The starting design is a 66-residue minibinder with three helices and a short tail, set against a GNAT family N-acetyltransferase from Streptomyces. Nothing here was measured: the structures and all effects on binding are computed.

Target sequence: MRPLCTDAVRAEASALVEDRLGWLARRGLPAPARGDIPALFRDDEHESAGLFEDDILLGCLILNRQPNLAHWGTAGAGPSLFLDHVHTLPGRSDDIVRLITLWASDHAARLGLPHVRAEAPARHDLSVDPIARFLDRLKHMGWEIRGTGQCTNGERTARLELRAEHRHGLTHLIRCTIPLPPGTDRSAS

Starting design: SEEEEYVRAFFEALGRDPDDAAVDAMLAFARELVAASGGDSRRRLTADELDEAFFEVLSSYLPTRS

Here is the predicted structure of the unmutated complex.
């Protein structure tokens, strides 16, 4: 997992997102009804990260270390690492999502954050079979459903929480080069 | 059909009102995934096969949607 801190790697992430969204649109498949998501990855105002395999970008996401989760109510209390705009290469999404889940849990623990949080589509009742099965996959990865409600863009989501914990042996699967901010681990090293 | 009803339930869970073309596109994608994994895409799709197609679509916004 690498920080997307140069124009070159931000352009790679933007291109992956454009390709993924274009792939959905060309097939007539449902895609996020959002603005210019690729531009969020070109923007250096967001903390973004990429998962690479032999210098090939497999997935990317935006990280928020101080999310505003007031709309979650009491379930959103306390510090968390929030994951946003997760995009993966087609055909490996389950494996890449599993790797990102393990990494995010470990990374949040290293940041001194007790939780990883995210939102997933859940327009209606969580008992509706296709979404319930999808959410069960996330539960088997370690995610808990904290409730449902509207997100900041008005769409209804399931509110997901993953325990932050050190994942011993993770470096055999994923190496992380994202630097810790000063004062999260210790002041100089 | 059962396949079409299951696909419509997926779209409804996303807050979408799909037309027949959107439903057919989702079924065609699911059949494509079955064929790519060496399965027989000519028969009735199972719920598990449809769930794989749904996961591939949903993973474009996962674990979050904003």

The binder's third helix lies at the center of the interface. Its F55 and L58 rest on target F134, its D51 and E52 pair with target R133 and R137, and its E56, S59 and S60 gather around target R20. Helix 1 touches target P30 and P130, helix 2 covers target W23 and L29, and the tail runs past target H85 and E119. Each mutant is built on, and compared with, the best design so far, called the working design.

## Y61->W

Binder Y61, in helix 3, hydrogen-bonds to the backbone of target P30 and lies against target A31 and P32. Is the Y61->W mutant likely to gain or lose affinity?

Prediction: Likely neither, so Y61 stays. Tryptophan keeps these contacts and also leans on target P30, suggesting that either aromatic ring suits this loop.

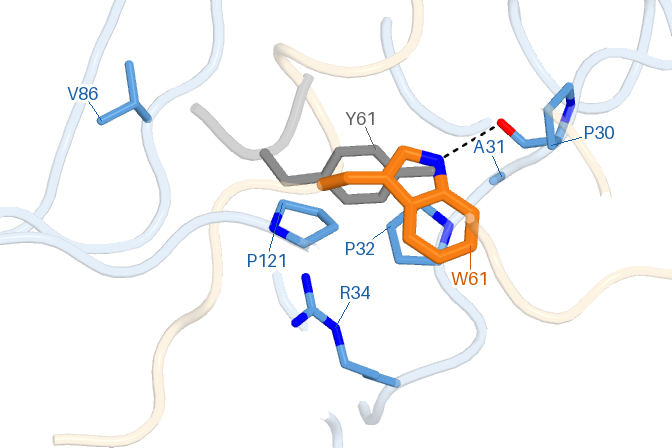
Y61->W, with the old side chain gray, the new one orange, and target residues including P30, A31 and P32 blue. In every panel, a dashed line is a polar contact in that particular model; some don't hold up in repeat predictions, and the text doesn't count them.

## A13->S

Binder A13, in helix 1, touches target I131. Would A13->S be expected to give a stronger or weaker binder?

Prediction: Neither; it is comparable, and alanine remains. Serine touches the same isoleucine, and its hydroxyl apparently finds no partner.

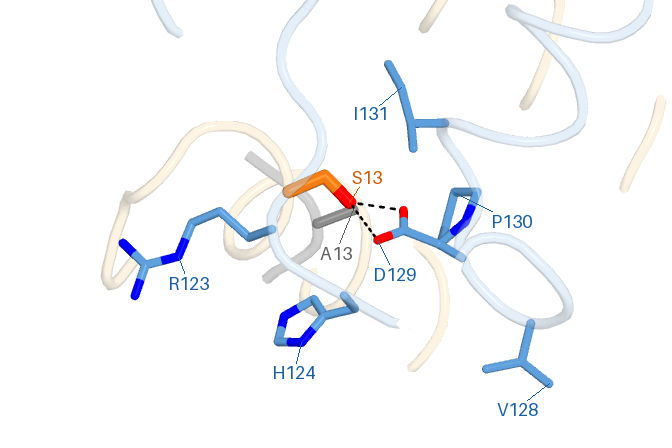
A13->S near target H124, P130 and I131.

## E56->D

Binder E56, in helix 3, forms a salt bridge with target R20 and hydrogen bonds with target G91 and S93. After E56->D, does the modelled binder attach better?

Prediction: No, about as before, and E56 stays. Aspartate preserves those links and adds contact with target P90, so the carboxylate probably matters more than side-chain length.

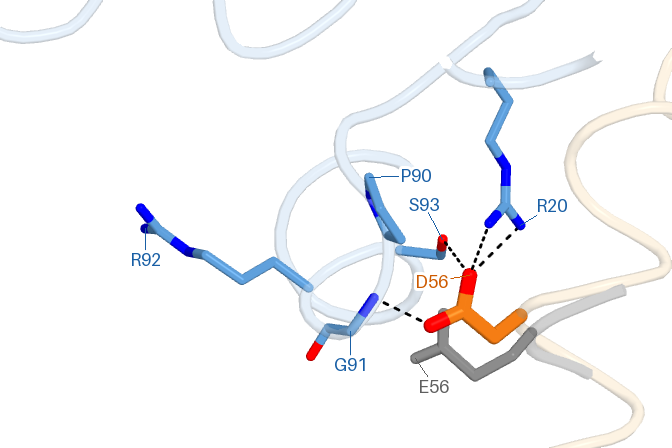
E56->D among target R20, P90, G91 and S93.

## F29->N/F55->L/T64->K/R65->N

Binder F29, in helix 2, covers target W23 and L29, and binder F55 meets target S93, D94, F134 and R137. In the tail, T64 bonds backbone to backbone with target E119, which binder R65 only grazes. Would F29->N/F55->L/T64->K/R65->N be worth keeping?

Prediction: No, computed binding declines. The mutant cannot be placed reliably on the target. Losing the aromatic rings may be costly, but no single mutation can be blamed.

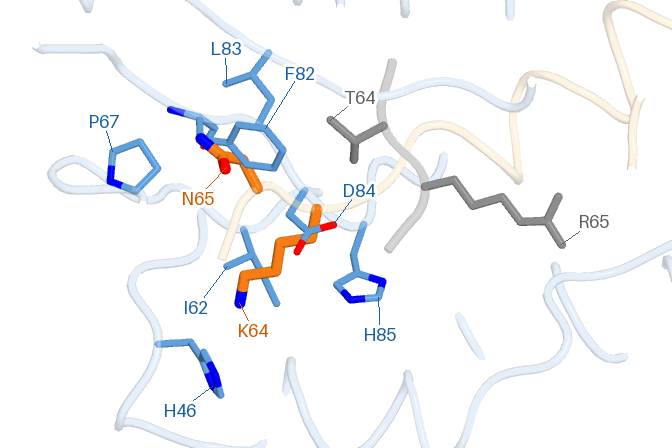
T64->K and R65->N laid onto the earlier design's pose, near target F82, D84 and H85.

## F11->R/A25->L/F29->Y/F54->V

Binder F11 rests on target P30, binder A25 on target G28, binder F29 on target W23 and L29, and binder F54 on target P130. Is F11->R/A25->L/F29->Y/F54->V, spanning all three helices, likely to gain or lose affinity?

Prediction: Likely to lose it, so the mutant is dropped. Its position is too uncertain to read contacts from. Aromatic rings sit well against prolines, and removing them may contribute.

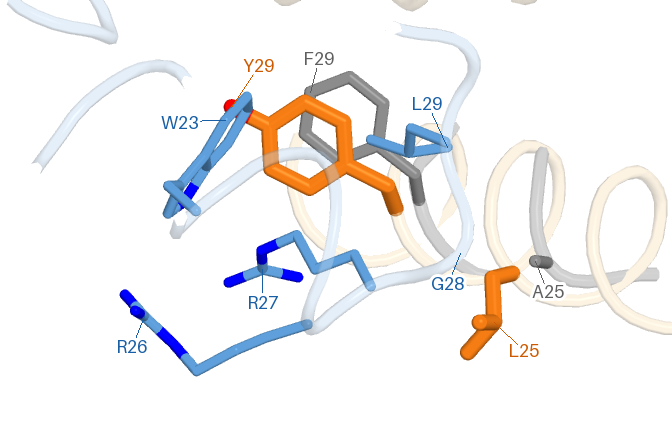
A25->L and F29->Y laid onto the earlier design's pose, beside target W23, G28 and L29.

## A13->H/F29->Y/L62->S/R65->Y

Binder A13 meets target I131, and binder F29 meets target W23 and L29. In the tail, L62 lies on target A120 and F134, while R65 hardly engages. Should A13->H/F29->Y/L62->S/R65->Y give a stronger or weaker predicted binder?

Prediction: Neither, and the working design stands. Binder H13 bonds to the backbone of target P121, binder S62 to that of target H85, and binder Y65 reaches target F82 and D84. These gains may be offset, since the leucine's packing goes, binder Y29 leaves target L29, and binder E56 loses its salt bridge.

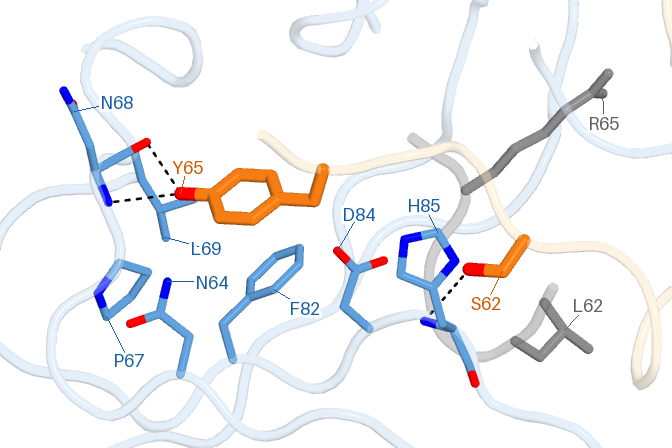
L62->S and R65->Y near target F82, D84 and H85, with the old binder laid onto the new pose.

## R65->H

Binder R65 only brushes target D84 and E119. After R65->H, is the binder expected to attach better?

Prediction: No, about as before, so arginine remains. Histidine settles against target C151 and T152, contacts that seem to add little.

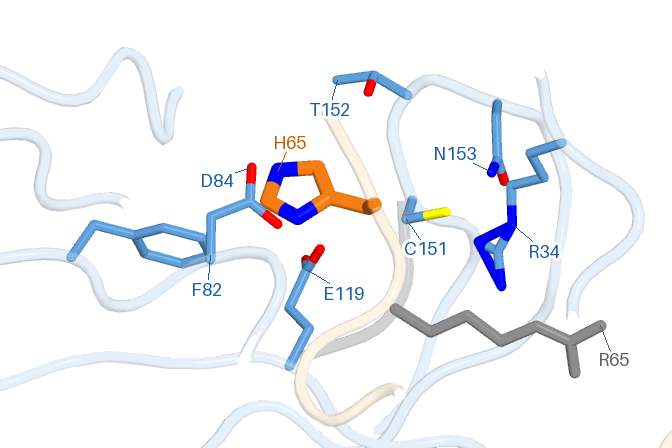
R65->H near target E119, C151 and T152, with the old binder laid onto the new pose.

## S60->D/L62->W

Binder S60, late in helix 3, hydrogen-bonds to target R20, and binder L62 touches target A120 and F134. Would S60->D/L62->W be worth adopting?

Prediction: Yes, modelled binding improves, and both mutations enter the working design. Binder D60 forms a salt bridge with target R20 and a hydrogen bond with target H87. Binder W62 fills a nonpolar pocket that includes target V86, V97, F134, L138 and W143. Charge pairing, burial or both could explain the gain.

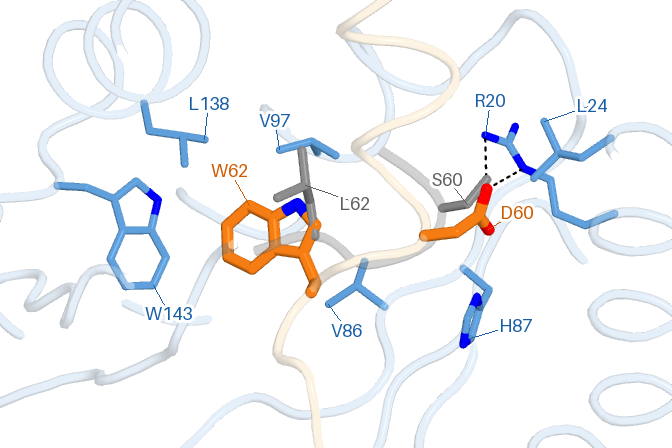
S60->D and L62->W with target R20, V86, H87, V97 and W143.

## F11->Y

Binder F11, in helix 1, lies on target P30. Is F11->Y likely to raise or lower affinity?

Prediction: Likely to raise it, and Y11 is carried forward. Tyrosine keeps the proline contact, and binder F29 now also touches target R27. These small shifts do not clearly explain the improvement.

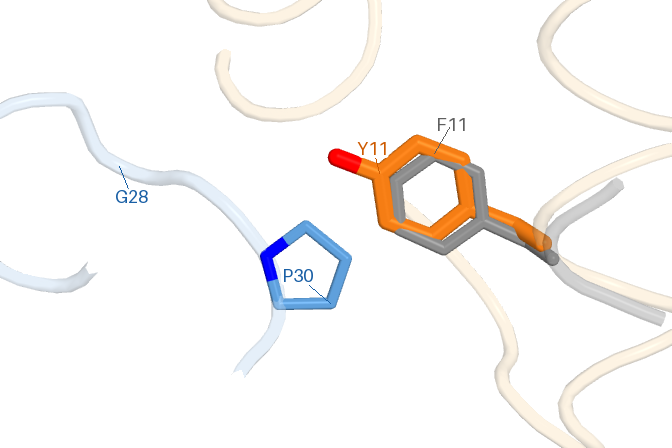
F11->Y beside target G28 and P30.

## R16->K/E56->L

Binder R16, in the loop after helix 1, bonds to the backbone of target A31. Binder E56 ties together target R20, G91 and S93 and touches target W23. Would you expect R16->K/E56->L to bind more strongly or more weakly?

Prediction: Far more weakly, and it is discarded. Lysine keeps the bond to target A31, but leucine forfeits the salt bridge and the hydrogen bonds to target G91 and S93. The missing carboxylate is the likelier cause, though it is not tested alone.

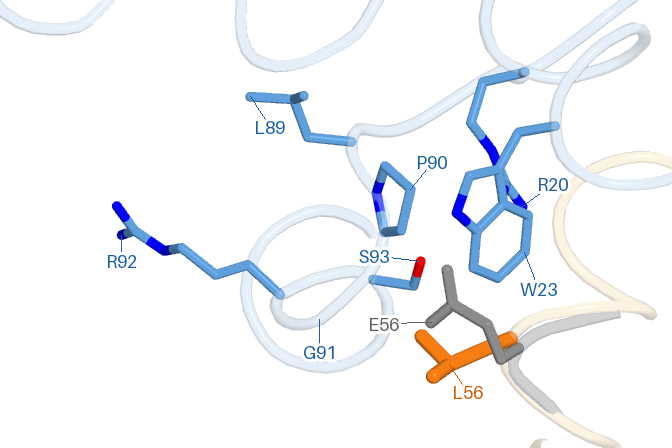
E56->L among target R20, W23, G91 and S93.

## F29->G

Binder F29 now spans target W23, R27 and L29. After F29->G, does the modelled binder attach better?

Prediction: No, it attaches less well, so F29 stays. Glycine scarcely reaches target R27, and binder A25 loses contact with target G28. The ring probably supplies nonpolar cover that holds helix 2 against this patch.

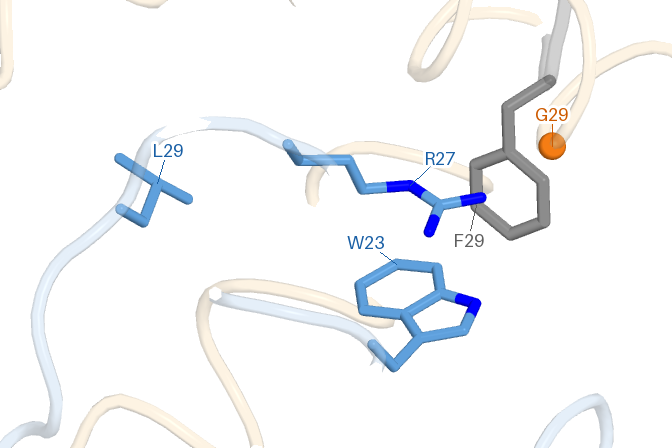
F29->G facing target W23, R27 and L29.

## R65->W

In the working design, binder R65 rests on target F82. Would R65->W be worth keeping?

Prediction: Not especially; computed binding barely changes, and it is left out. Tryptophan lies against target P121, C151, E155 and T157, yet the broader contact brings no evident benefit.

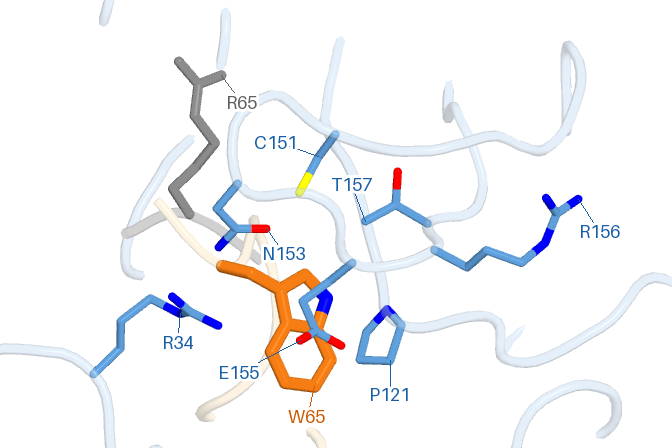
R65->W near target P121, C151, E155 and T157.

## P63->G

Binder P63, in the tail, sits against target L83, D84 and E119. Is P63->G likely to gain or lose affinity?

Prediction: Likely to gain, and G63 joins the working design. Glycine itself makes little contact, but the backbone of binder R65 gains a hydrogen bond to target H85. Removing proline's rigid ring may let the tail settle more comfortably.

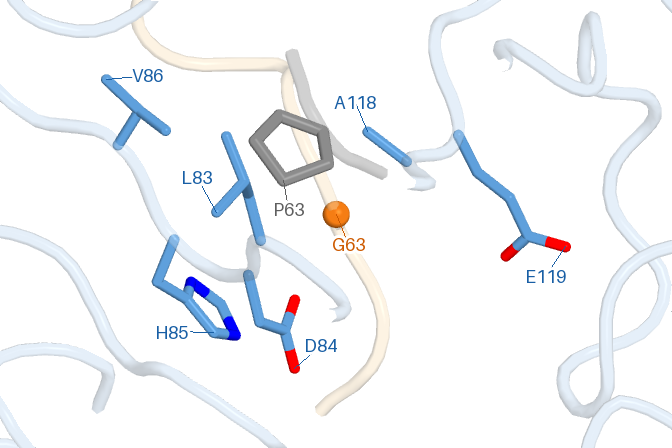
P63->G beside target L83, D84, H85 and E119.

## E12->P/A36->E/L58->A/W62->L

Binder E12, in helix 1, pairs with target R123, while binder A36, in helix 2, has no lasting contact. Binder L58 touches target I131 and F134, and binder W62 occupies the pocket around target V97. Should E12->P/A36->E/L58->A/W62->L make predicted binding stronger or weaker?

Prediction: Stronger, and all four are kept. Binder P12 rests on target R123, binder A58 still touches target F134, and binder E36 stays clear. Binder L62 meets target V86, V97 and A120 and bonds to the backbone of target V86. Credit cannot be divided, but the pocket apparently does not require tryptophan.

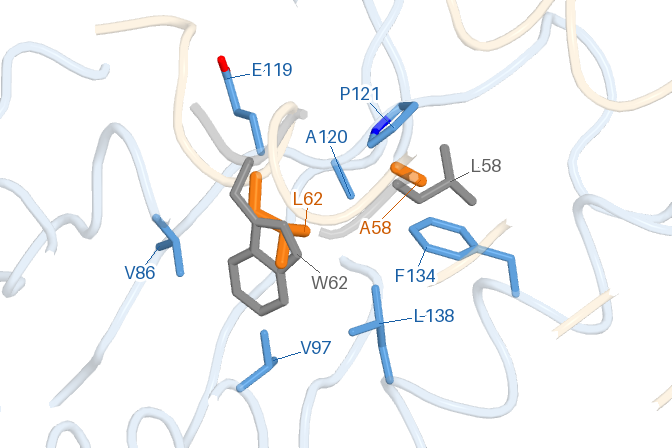
L58->A and W62->L with target V86, V97, A120 and F134.

## A9->E/D60->S

Binder A9, in helix 1, touches target P130, and binder D60 engages target R20, P32 and H87. After A9->E/D60->S, is the binder expected to attach better?

Prediction: No, far less well, so neither is kept. Binder S60 still hydrogen-bonds to target R20 but loses the salt bridge and the link to target H87. Binder E9 gains a salt bridge with target R123. Taken with the earlier gain from S60->D/L62->W, this points to the aspartate, though neither mutant isolates it.

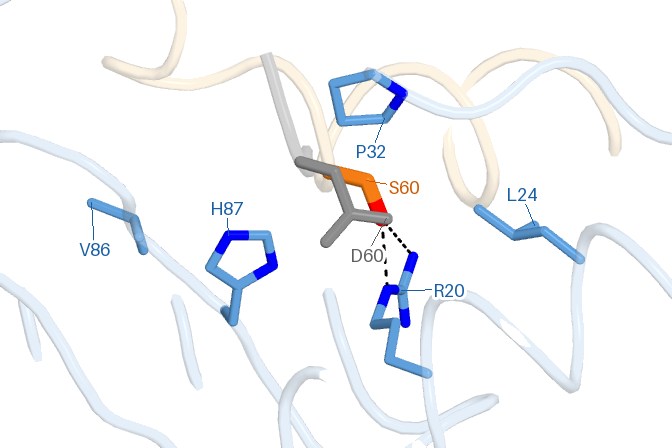
D60->S near target R20, P32 and H87.

## P12->R

Binder P12 leans on target R123. Would P12->R be worth adopting?

Prediction: No, modelled binding declines, and proline stays. Arginine only skims target R123 and H124, and binder L62 loses contact with target V97 and A120. Repulsion between the arginines is a plausible cause.

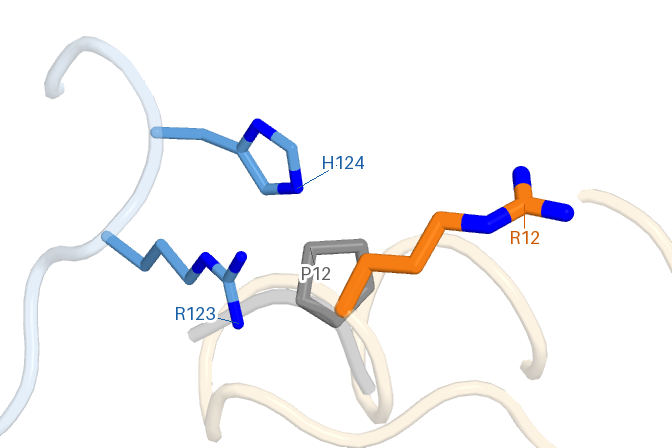
P12->R beside target R123 and H124.

## R16->A/R65->H

Binder R16 now rests on target P30, while binder R65 touches target C151 and T157 and forms a salt bridge with target E155. Is R16->A/R65->H likely to gain or lose affinity?

Prediction: Likely to gain, and both are carried forward. Binder A16 has almost no contact. Binder H65 hydrogen-bonds to target E155 and nestles against target A120, P121, C151 and T157. Since R65->H alone made little difference earlier, the gain may come from the alanine or from the histidine's altered surroundings.

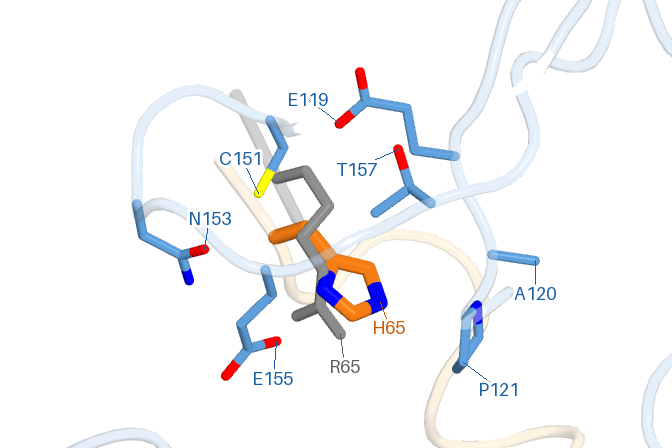
R65->H among target A120, P121, C151, E155 and T157.

## F29->D/G63->Y

Binder F29 covers target W23, R27 and L29, and binder G63 now bonds backbone to backbone with target H85 and E119. Would F29->D/G63->Y be expected to give a stronger or weaker binder?

Prediction: Much weaker, and the working design stands. Binder D29 pairs with target R27 but leaves target L29. Binder Y63 keeps the backbone bonds and presses against target L83, V86, A118 and W143. Losing the ring at binder position 29 probably hurts, as with glycine, and the tyrosine may also crowd the tail.

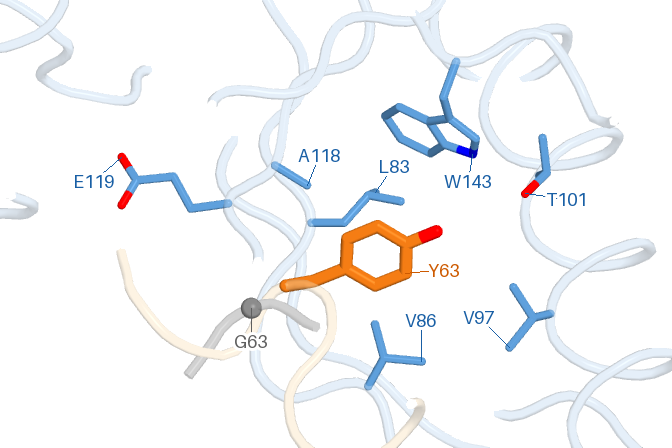
G63->Y among target L83, V86, A118 and W143.

## What does this target want from a binder?

The best design overall is the one reached with R16->A/R65->H. It differs from the start by F11->Y/E12->P/R16->A/A36->E/L58->A/S60->D/P63->G/R65->H and is predicted to bind far better, with a confidently modelled interface.

Final design: SEEEEYVRAFYPALGADPDDAAVDAMLAFARELVAESGGDSRRRLTADELDEAFFEVASDYLGTHS

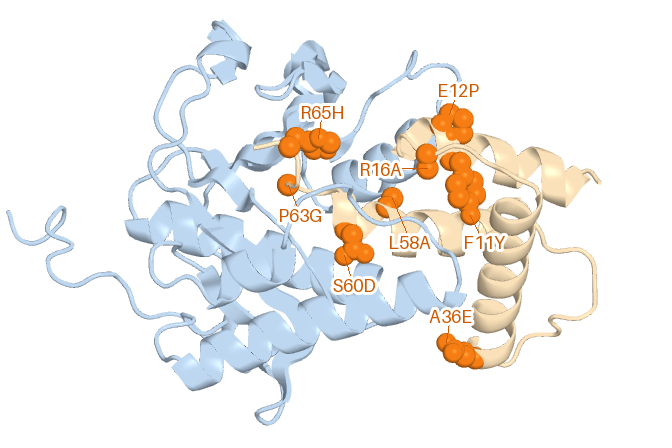
The final complex, with the target pale blue, the binder pale orange, and side chains that differ from the start as orange spheres.

The predictions favor acidic side chains at binder positions 56 and 60, paired with target R20 and hydrogen-bonded to target S93 and H87. They also favor an aromatic ring at binder position 29, over target W23 and L29, and tyrosine at binder position 11, on target P30. Binder F10, F54 and F55 cover the patch around target P130 and F134, while binder D51 and E52 pair with target R133 and R137, although none of these is tested alone.

In the binder's tail, the predictions prefer glycine at 63, with the backbone bonded along target H85, V86 and E119. Leucine or tryptophan serves at binder position 62, and position 65 accepts several side chains. The changes to avoid, on the computed evidence, are removing either carboxylate near target R20, stripping the ring from binder position 29, and placing arginine at binder position 12 beside target R123.